# Side-chain swaps in a minibinder against a gammaproteobacterial recombinase

The starting design was an 88-residue minibinder that laid its second and third helices against a recombinase from Gammaproteobacteria, possibly just one domain of that protein. All structures and changes in binding described here were computed, not measured.

Target sequence: MNKADKARFDALTDQGCIVCRLVLSVWTPPDIHHLRSGVGMGQRSGHERTIPLCHTHHQGQWGIHAMGTRAWEAHFGYSEERLLTITNALLRGEQCEA

Starting binder: QSLEELFSELMEARKELIRVRKKRDYSSSLRKLINDTLFFIDEIKEEYKKFKKKGDGGASSKERRHLSNYIKALKAAFDRIMRLIRQQ

The predicted pose of the binder on its target:
């Protein structure tokens, strides 16, 4: 909505899917995923609590929406909160990437 | 290169990864990379099957581009694994 949110989403798109990046060291085109932890049913988190996930890991059969957050996190070995922390560190230019 | 050609090439890469995985013990990090890459290939295999089941239609051009880009990324991961294997 505001300029800061658009700048964030553009930067997340440039980062690529955080799962593909961390696990395979490859860039794949992402969607913007609003974290599901800490929010009520039918609601989503604010624009600052977003991570980049490709379709496969976001909405696809193996995505967080299809598997559910707990099963998805167990499967990939990363929590949403940890992925958010890493995503934000990469936006700040910190040494979190390989 | 068409999506169908890319997918065929990815399935050949999948077969090769399975073959090399059985052939010897690798470092834990390389073994994990092989397994994770195979898992992601199997994910896209199922997404491709769903895409083909939808049939033709203009509404799928963005999905076709997504699948093509994803398959190219997985092929790059495969090529990297093969290079790492040759270095051991």
């Amino acid at each position: 909505m505001n300029k800061a949110d658009k700048a964030r989403f553009d930067a997340l798109t440039d980062q690529g899917c955080i799962v593909c990046r961390l696990v395979l060291s490859v860039w794949t085109p992402p969607d913007i995923h609003h974290l599901r932890s800490g929010v009520g049913m039918g609601q989503r988190s604010g624009h600052e609590r977003t991570i980049p996930l490709c379709h496969t890991h976001h909405q696809g059969q193996w995505g967080i929406h299809a598997m559910g957050t707990r099963a998805w996190e167990a499967h990939f070995g990363y929590s949403e909160e940890r992925l958010l922390t890493i995503t934000n560190a990469l936006l700040r230019g910190e040494q979190c990437e390989a | 290169q068409s999506l169908e050609e890319l997918f065929s090439e990815l399935m050949e890469a999948r077969k090769e990864l399975i073959r090399v995985r059985k052939k010897r013990d690798y470092s834990s990090s390389l073994r994990k990379l092989i397994n994770d890459t195979l898992f992601f290939i199997d994910e896209i295999k199922e997404e491709y099957k769903k895409f083909k089941k939808k049939g033709d239609g203009g509404a799928s051009s963005k999905e076709r581009r997504h699948l093509s880009n994803y398959i190219k990324a997985l092929k790059a991961a495969f090529d990297r694994i093969m290079r790492l294997i040759r270095q051991q």

On the binder's helix 2, Phe40 sat in a largely hydrophobic patch formed by the target's Val19, Cys20, Val23, Leu24, His57 and Phe76. Beside it, Asp36 rested against target Val23 and Phe39 against target His75. Further along, Glu43 hydrogen-bonded to target His57 and leaned on Trp62, while Glu47 and Lys50 hydrogen-bonded to target Gln61, the former through its backbone.

Helix 3 mostly faced target loops. The binder's Tyr70 lay among target Cys20, Thr28, Cys54 and Thr56, and its His66, Asn69 and Ala73 met target His55, Pro29 and Val26, respectively.

Each design was built on, and compared with, the best one so far, called the template. Swaps always refer to binder residues.

## Design 1: F39Y+F40Y

F39Y+F40Y was predicted to be harmful, and the template was kept. Phe39 had rested on target His75 and Phe40 in the hydrophobic patch, but the double tyrosine variant could not be placed reliably. Burying a hydroxyl without a partner is costly, which might matter at position 40, though either swap could have been responsible.

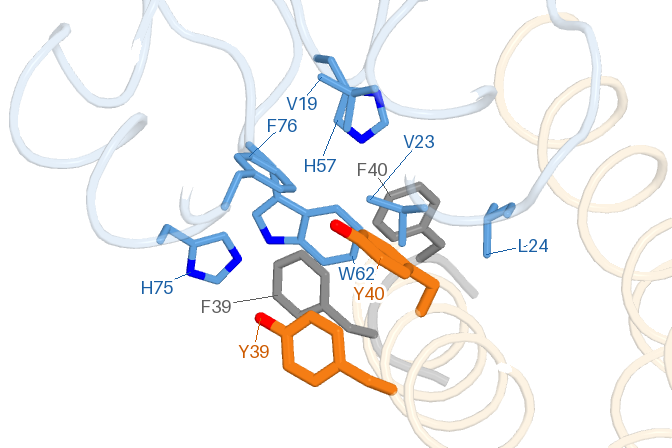
F40Y and F39Y near target Val19, Val23, Leu24, His57, Trp62, His75 and Phe76, with old side chains gray, new ones orange and target residues blue. These views use one predicted model apiece and draw its polar contacts as dashes; a bond that most other predictions lack is treated as absent in the text.

## Design 2: I44E

With I44E, predicted binding was reduced, so the swap was dropped. Ile44 on helix 2 had only grazed target Thr56, and the glutamate variant had no dependable binding geometry. The swap put a charge in place of a hydrocarbon side chain, but so faint a contact did not explain the loss.

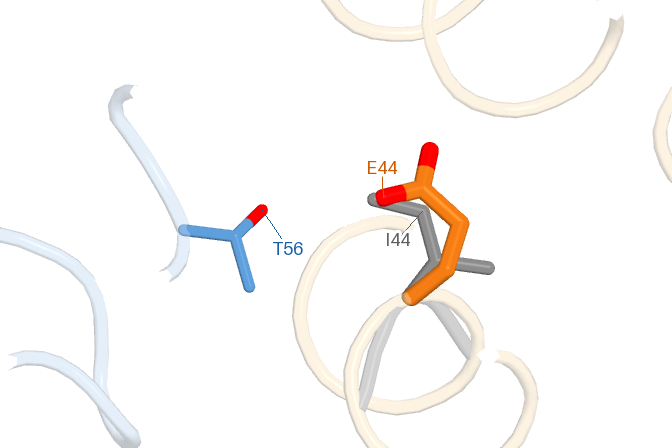
I44E beside target Thr56, with the variant laid onto the earlier design's pose.

## Design 3: R80K

The R80K design was predicted to bind more weakly and was set aside. Arg80 on helix 3 had brushed target Leu24 and Ser25, and with lysine the placement became uncertain. Both residues are positive, so arginine's longer reach or richer hydrogen bonding may have mattered more than charge alone.

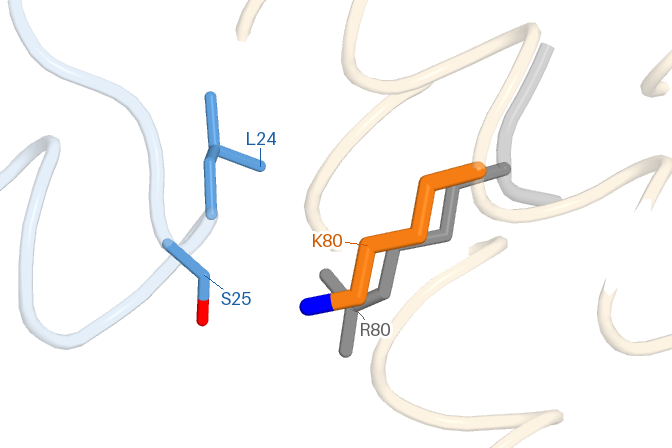
R80K next to target Leu24 and Ser25.

## Design 4: L74D

Computed binding went down with L74D, leaving the template as it was. Leu74 on helix 3 had made only glancing contact with target Leu24, and no trustworthy complex emerged for aspartate. A short, charged residue is a poor helix former and an unsuitable neighbor for leucine, so the binder's own fold may have suffered along with the interface.

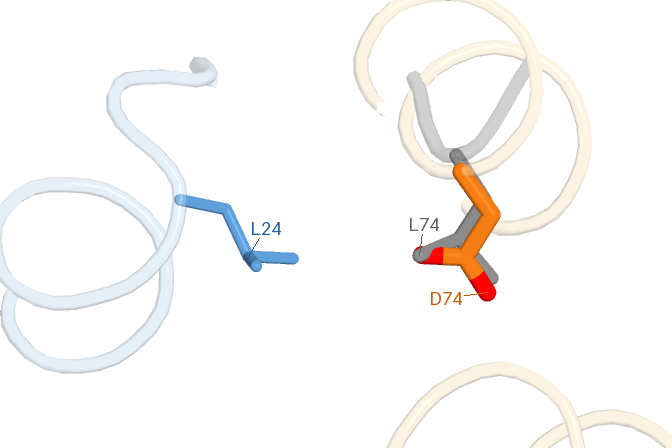
L74D near target Leu24, with the variant superimposed on the earlier design's pose.

## Design 5: E43H+Y70E

The modelled interaction got weaker with E43H+Y70E, and neither swap was kept. The pair replaced the glutamate that hydrogen-bonded to target His57 and the ring that lay among target Cys20, Thr28, Cys54 and Thr56. With both helices altered and the new arrangement uncertain, the loss could not be assigned to either swap.

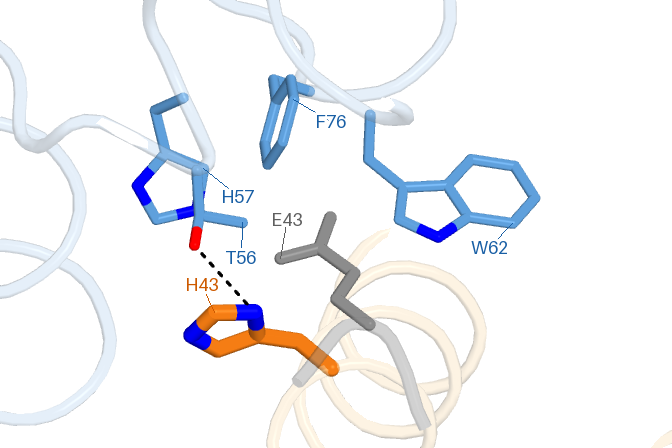
E43H among target Thr56, His57, Trp62 and Phe76.

## Design 6: H66R+A76E

H66R+A76E was predicted to be helpful, and this design became the template. On helix 3, Arg66 lay against target His55 as the histidine had. The binder's Glu76 just reached target Val26, where alanine had made no consistent contact, while Asn69 slipped off target Pro29. These small shifts did not clearly explain the gain or show which swap supplied it.

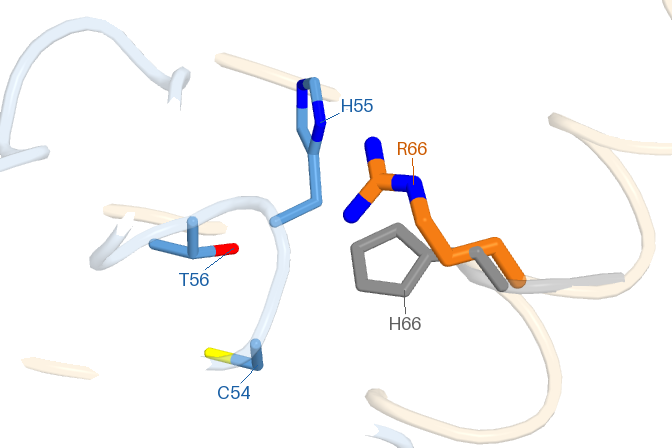
H66R alongside target Cys54, His55 and Thr56.

## Design 7: A73G

Predicted binding fell sharply with A73G, which was discarded. The methyl group of Ala73 had rested on target Val26, and without it the binder found no convincing position. Glycine probably cost both a snug hydrophobic contact and some of the stability of helix 3.

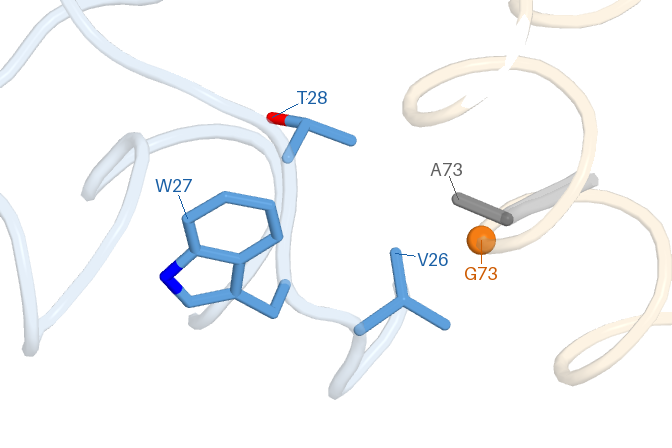
A73G facing target Val26, Trp27 and Thr28.

## Design 8: R66I

For R66I, the modelled interaction got weaker, so arginine stayed. Isoleucine scarcely reached target His55, and over on helix 2, Glu47 lost the hydrogen bond and close contact it had with target Thr56 in the template. A short, branched side chain seemed less able to lie along His55 than a long arginine or a flat histidine.

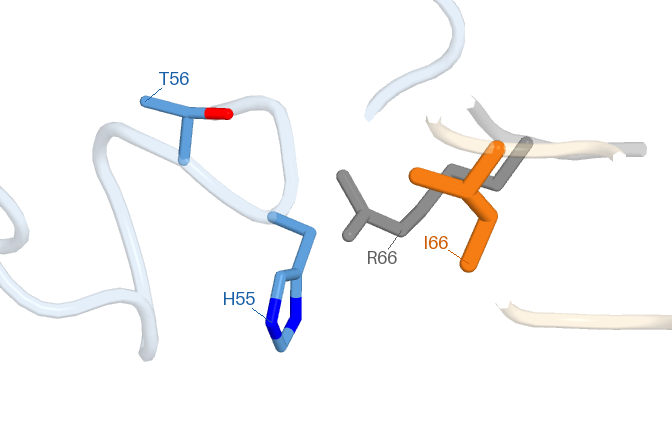
R66I near target His55 and Thr56.

## Design 9: N69L

The N69L design was predicted to bind much more tightly and took over as the template. Asn69 had no longer been making steady contact, whereas leucine settled against target Pro29. Further along helix 3, Ala77 also came to rest on target Leu24. Leucine suits proline's nonpolar ring and favors helices more than asparagine does, so it plausibly helped seat this whole stretch.

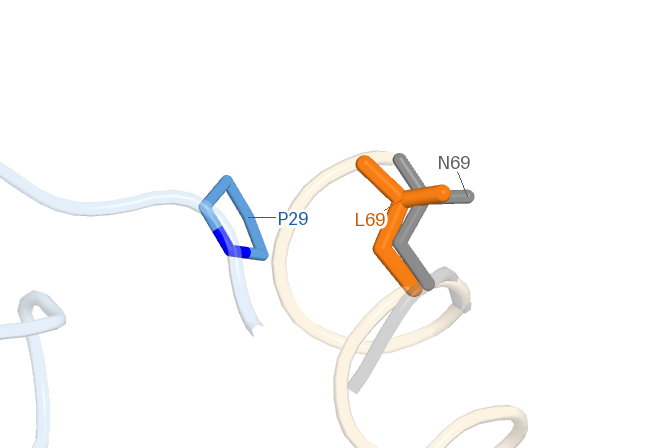
N69L beside target Pro29.

## Design 10: F40T+E47D

Computed binding went down steeply with F40T+E47D, and the pair was rejected. Of the patch that Phe40 had covered, threonine retained only target Leu24. Asp47 hydrogen-bonded to target Gln61 and Trp62 instead of Thr56. The binder's Glu43 left target Thr56 and moved its hydrogen bond from His57 to His75, and Phe39 lost a contact with target Phe76. The emptied patch was a likely cause, although the swaps were not separated here.

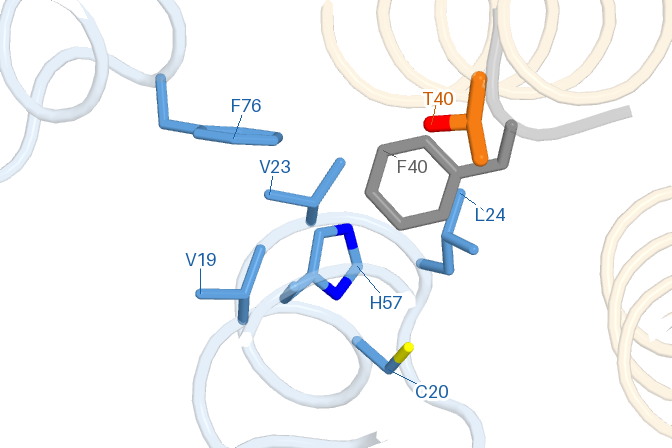
F40T within the patch of target Val19, Cys20, Val23, Leu24, His57 and Phe76.

## Design 11: F40S+E46W

F40S+E46W was predicted to be very harmful and was not carried forward. Ser40 hardly reached even target Leu24, while the binder's Phe39 and Ala77 came away from target Phe76 and Leu24, respectively. Trp46 kept the glutamate's contact with target Trp62, and also lay against Gln61 and hydrogen-bonded to it. Whatever that added at the edge, it apparently could not make up for the missing central ring.

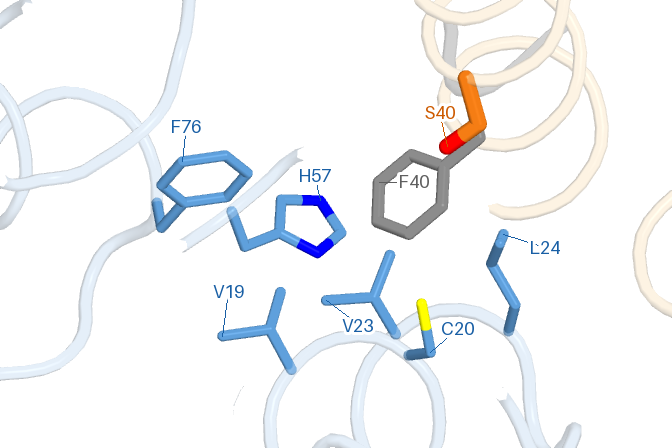
F40S amid target Val19, Cys20, Val23, Leu24, His57 and Phe76.

## Design 12: T37Y

Predicted binding was essentially unchanged by T37Y, and the template stood. Thr37 on helix 2 had skimmed target Leu24, and tyrosine made fuller contact with it. Since the binder's Phe40 and Ala77 already touched that leucine, extra coverage may have had little to offer.

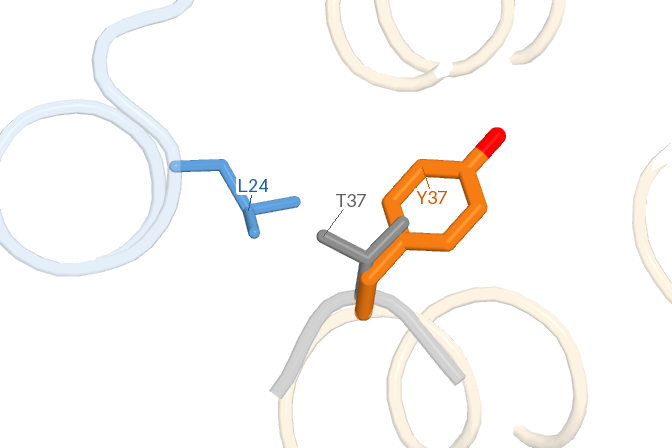
T37Y next to target Leu24.

## Design 13: E46D

E46D was predicted to be harmless, but offered no clear gain and was not adopted. Glu46 on helix 2 had leaned on target Trp62, while the shorter aspartate hydrogen-bonded to target Gln61 instead. With the charge preserved, this looked like an even trade between modest contacts.

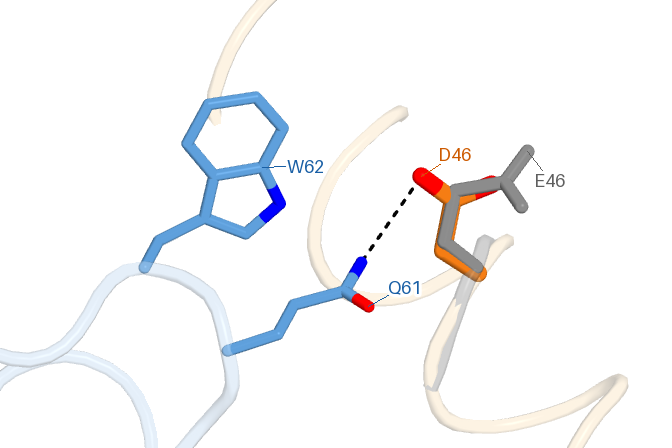
E46D near target Gln61 and Trp62.

## Design 14: F40I

The modelled interaction got far weaker with F40I, so phenylalanine remained. In place of a ring spanning the hydrophobic patch, the variant had a smaller, branched side chain, and it could not be docked with any certainty. This swap tested position 40 alone and suggested that hydrophobicity was not enough: the patch seemed to need phenylalanine's size and flat shape.

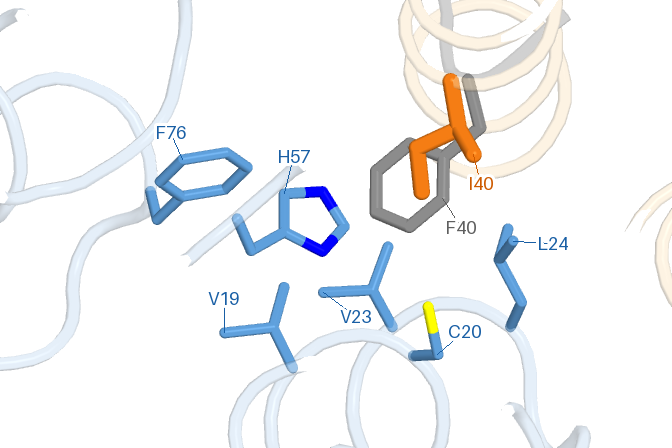
F40I facing target Val19, Cys20, Val23, Leu24, His57 and Phe76.

## Design 15: E43A+A77P

The E43A+A77P design was predicted to bind much more weakly and was abandoned. Ala43 still touched target Trp62 but lost the His57 hydrogen bond and the Thr56 contact. Pro77 met target Val26 instead of Leu24. The binder's Phe40 also shifted from target Val19, Val23 and Phe76 toward Cys54 and Thr56, and Tyr70 picked up target His55. Either the missing polar anchor or a proline distorting helix 3 could have caused this slippage.

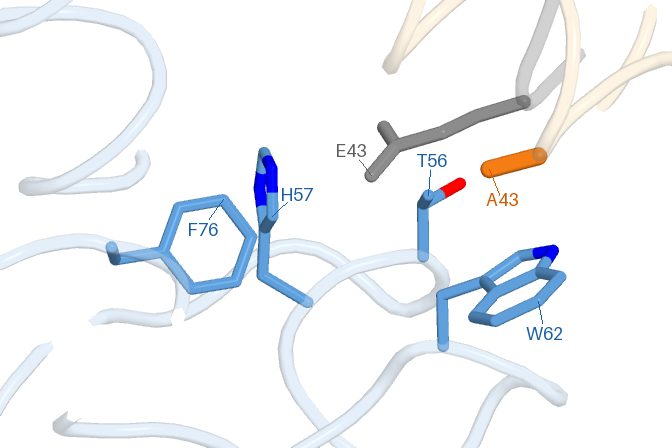
E43A near target Thr56, His57, Trp62 and Phe76.

## Design 16: D36F

With D36F, predicted binding was greatly reduced, and the template was retained. Asp36 had rested against target Val23, but phenylalanine left the complex poorly defined. Although a ring might seem the better partner for valine, it may have been too bulky this close to the binder's Phe39 and Phe40, or the lost charge may have mattered.

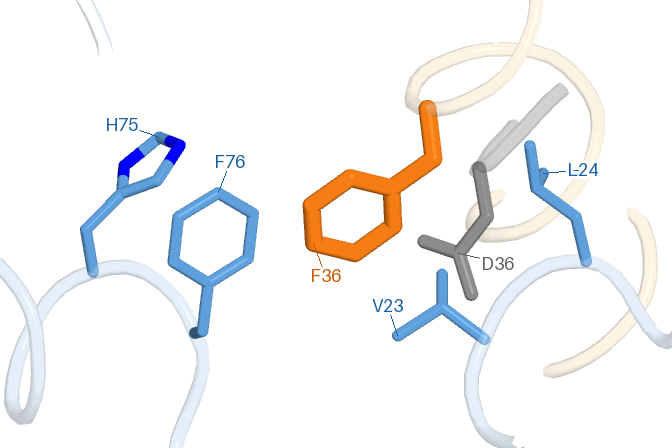
D36F near target Val23, Leu24, His75 and Phe76.

## Design 17: Y70H

Computed binding went up with Y70H, making this the new template. In the preceding template, Tyr70 had touched target Thr28 and Thr56. Histidine kept Thr28 and met Cys54 in place of Thr56. A smaller ring with polar nitrogens may have fitted this partly polar recess more comfortably, though no new hydrogen bond appeared to account for the gain.

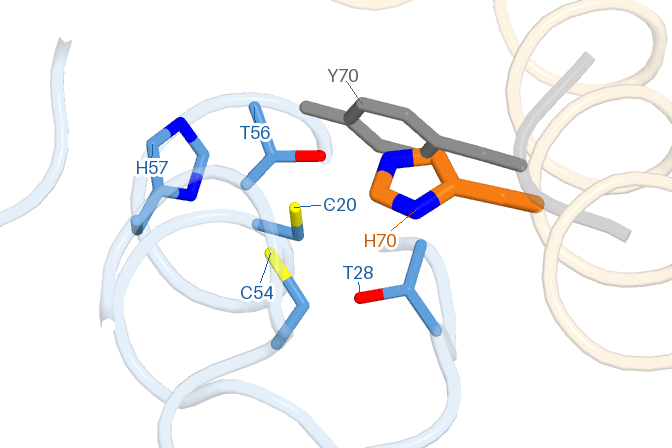
Y70H among target Cys20, Thr28, Cys54, Thr56 and His57.

## Design 18: I44E

On the current template, I44E left predicted binding about the same and was not taken up. Glu44 hydrogen-bonded to target Thr56, which isoleucine had only grazed, while the binder's Glu47 switched its own bond from Thr56 to the backbone of target Gln61. One glutamate effectively took over from the other. The same swap had been predicted to be harmful in design 2, so perhaps the revised helix 3 made the binder more tolerant.

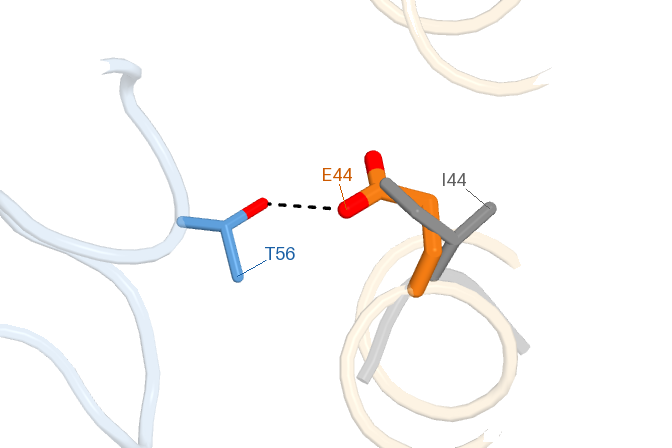
I44E alongside target Thr56.

## Design 19: E46V

The modelled interaction held roughly steady with E46V, and the template did not change. Glu46 had by then been only brushing target Gln61, whereas valine rested on target Trp62. Meanwhile, the binder's Glu47 left target Thr56 and hydrogen-bonded to the Gln61 backbone. As with aspartate, position 46 behaved like an edge site where contacts could be traded at little cost.

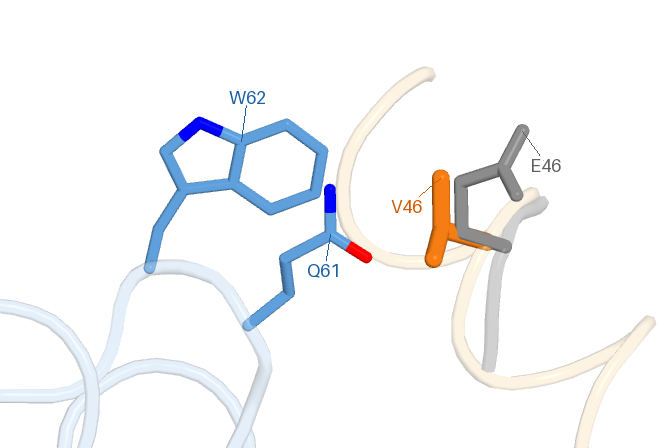
E46V beside target Gln61 and Trp62.

## The final design and what the target wants

The best design overall was design 17, carrying H66R+N69L+Y70H+A76E, all on helix 3. It was predicted to bind much more tightly than the start, with a confidently modelled interface.

Final binder: QSLEELFSELMEARKELIRVRKKRDYSSSLRKLINDTLFFIDEIKEEYKKFKKKGDGGASSKERRRLSLHIKALKEAFDRIMRLIRQQ

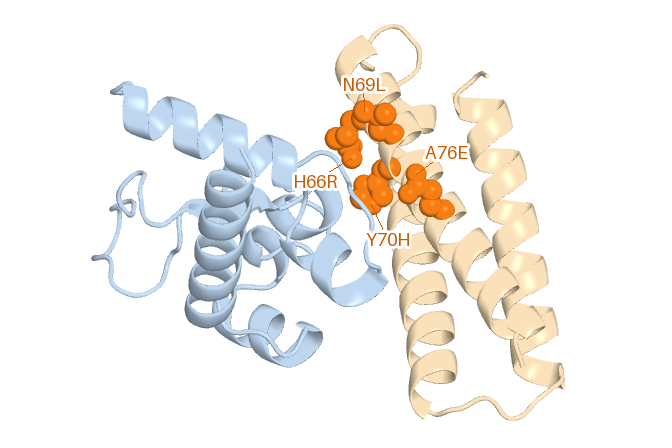
The whole final complex, with the target pale blue, the binder pale orange and the side chains that differ from the start as orange spheres.

On helix 2, the predictions favored phenylalanine at binder position 40, filling the patch of target Val19, Cys20, Val23, Leu24, His57 and Phe76. Every design that replaced it lost predicted binding. Around it, the best arrangement kept Asp36 against target Val23, Phe39 against target Trp62 and His75, and Glu43 and Glu47 hydrogen-bonded to target His57 and Thr56, respectively. Positions 39, 43 and 47 were only changed in pairs with other sites, so their individual needs were less certain.

On helix 3, the predictions favored a close fit to the target's loops: a long arginine at 66 along His55, a hydrophobic leucine at 69 on Pro29, and a compact histidine ring at 70 by Thr28 and Cys54. Small alanines at 73 and 77 met target Val26 and Leu24, and Arg80 ended up hydrogen-bonded to the Leu24 backbone. Glu76 was carried along without a test of its own.

Extra contacts at binder positions 37, 44 and 46 brought no clear predicted gain. The predictions argued against shrinking Phe40, putting a bulky ring at 36, shortening the arginines at 66 or 80, and placing glycine at 73 or aspartate at 74. Proline at 77, though tested only in a pair, also looked best avoided.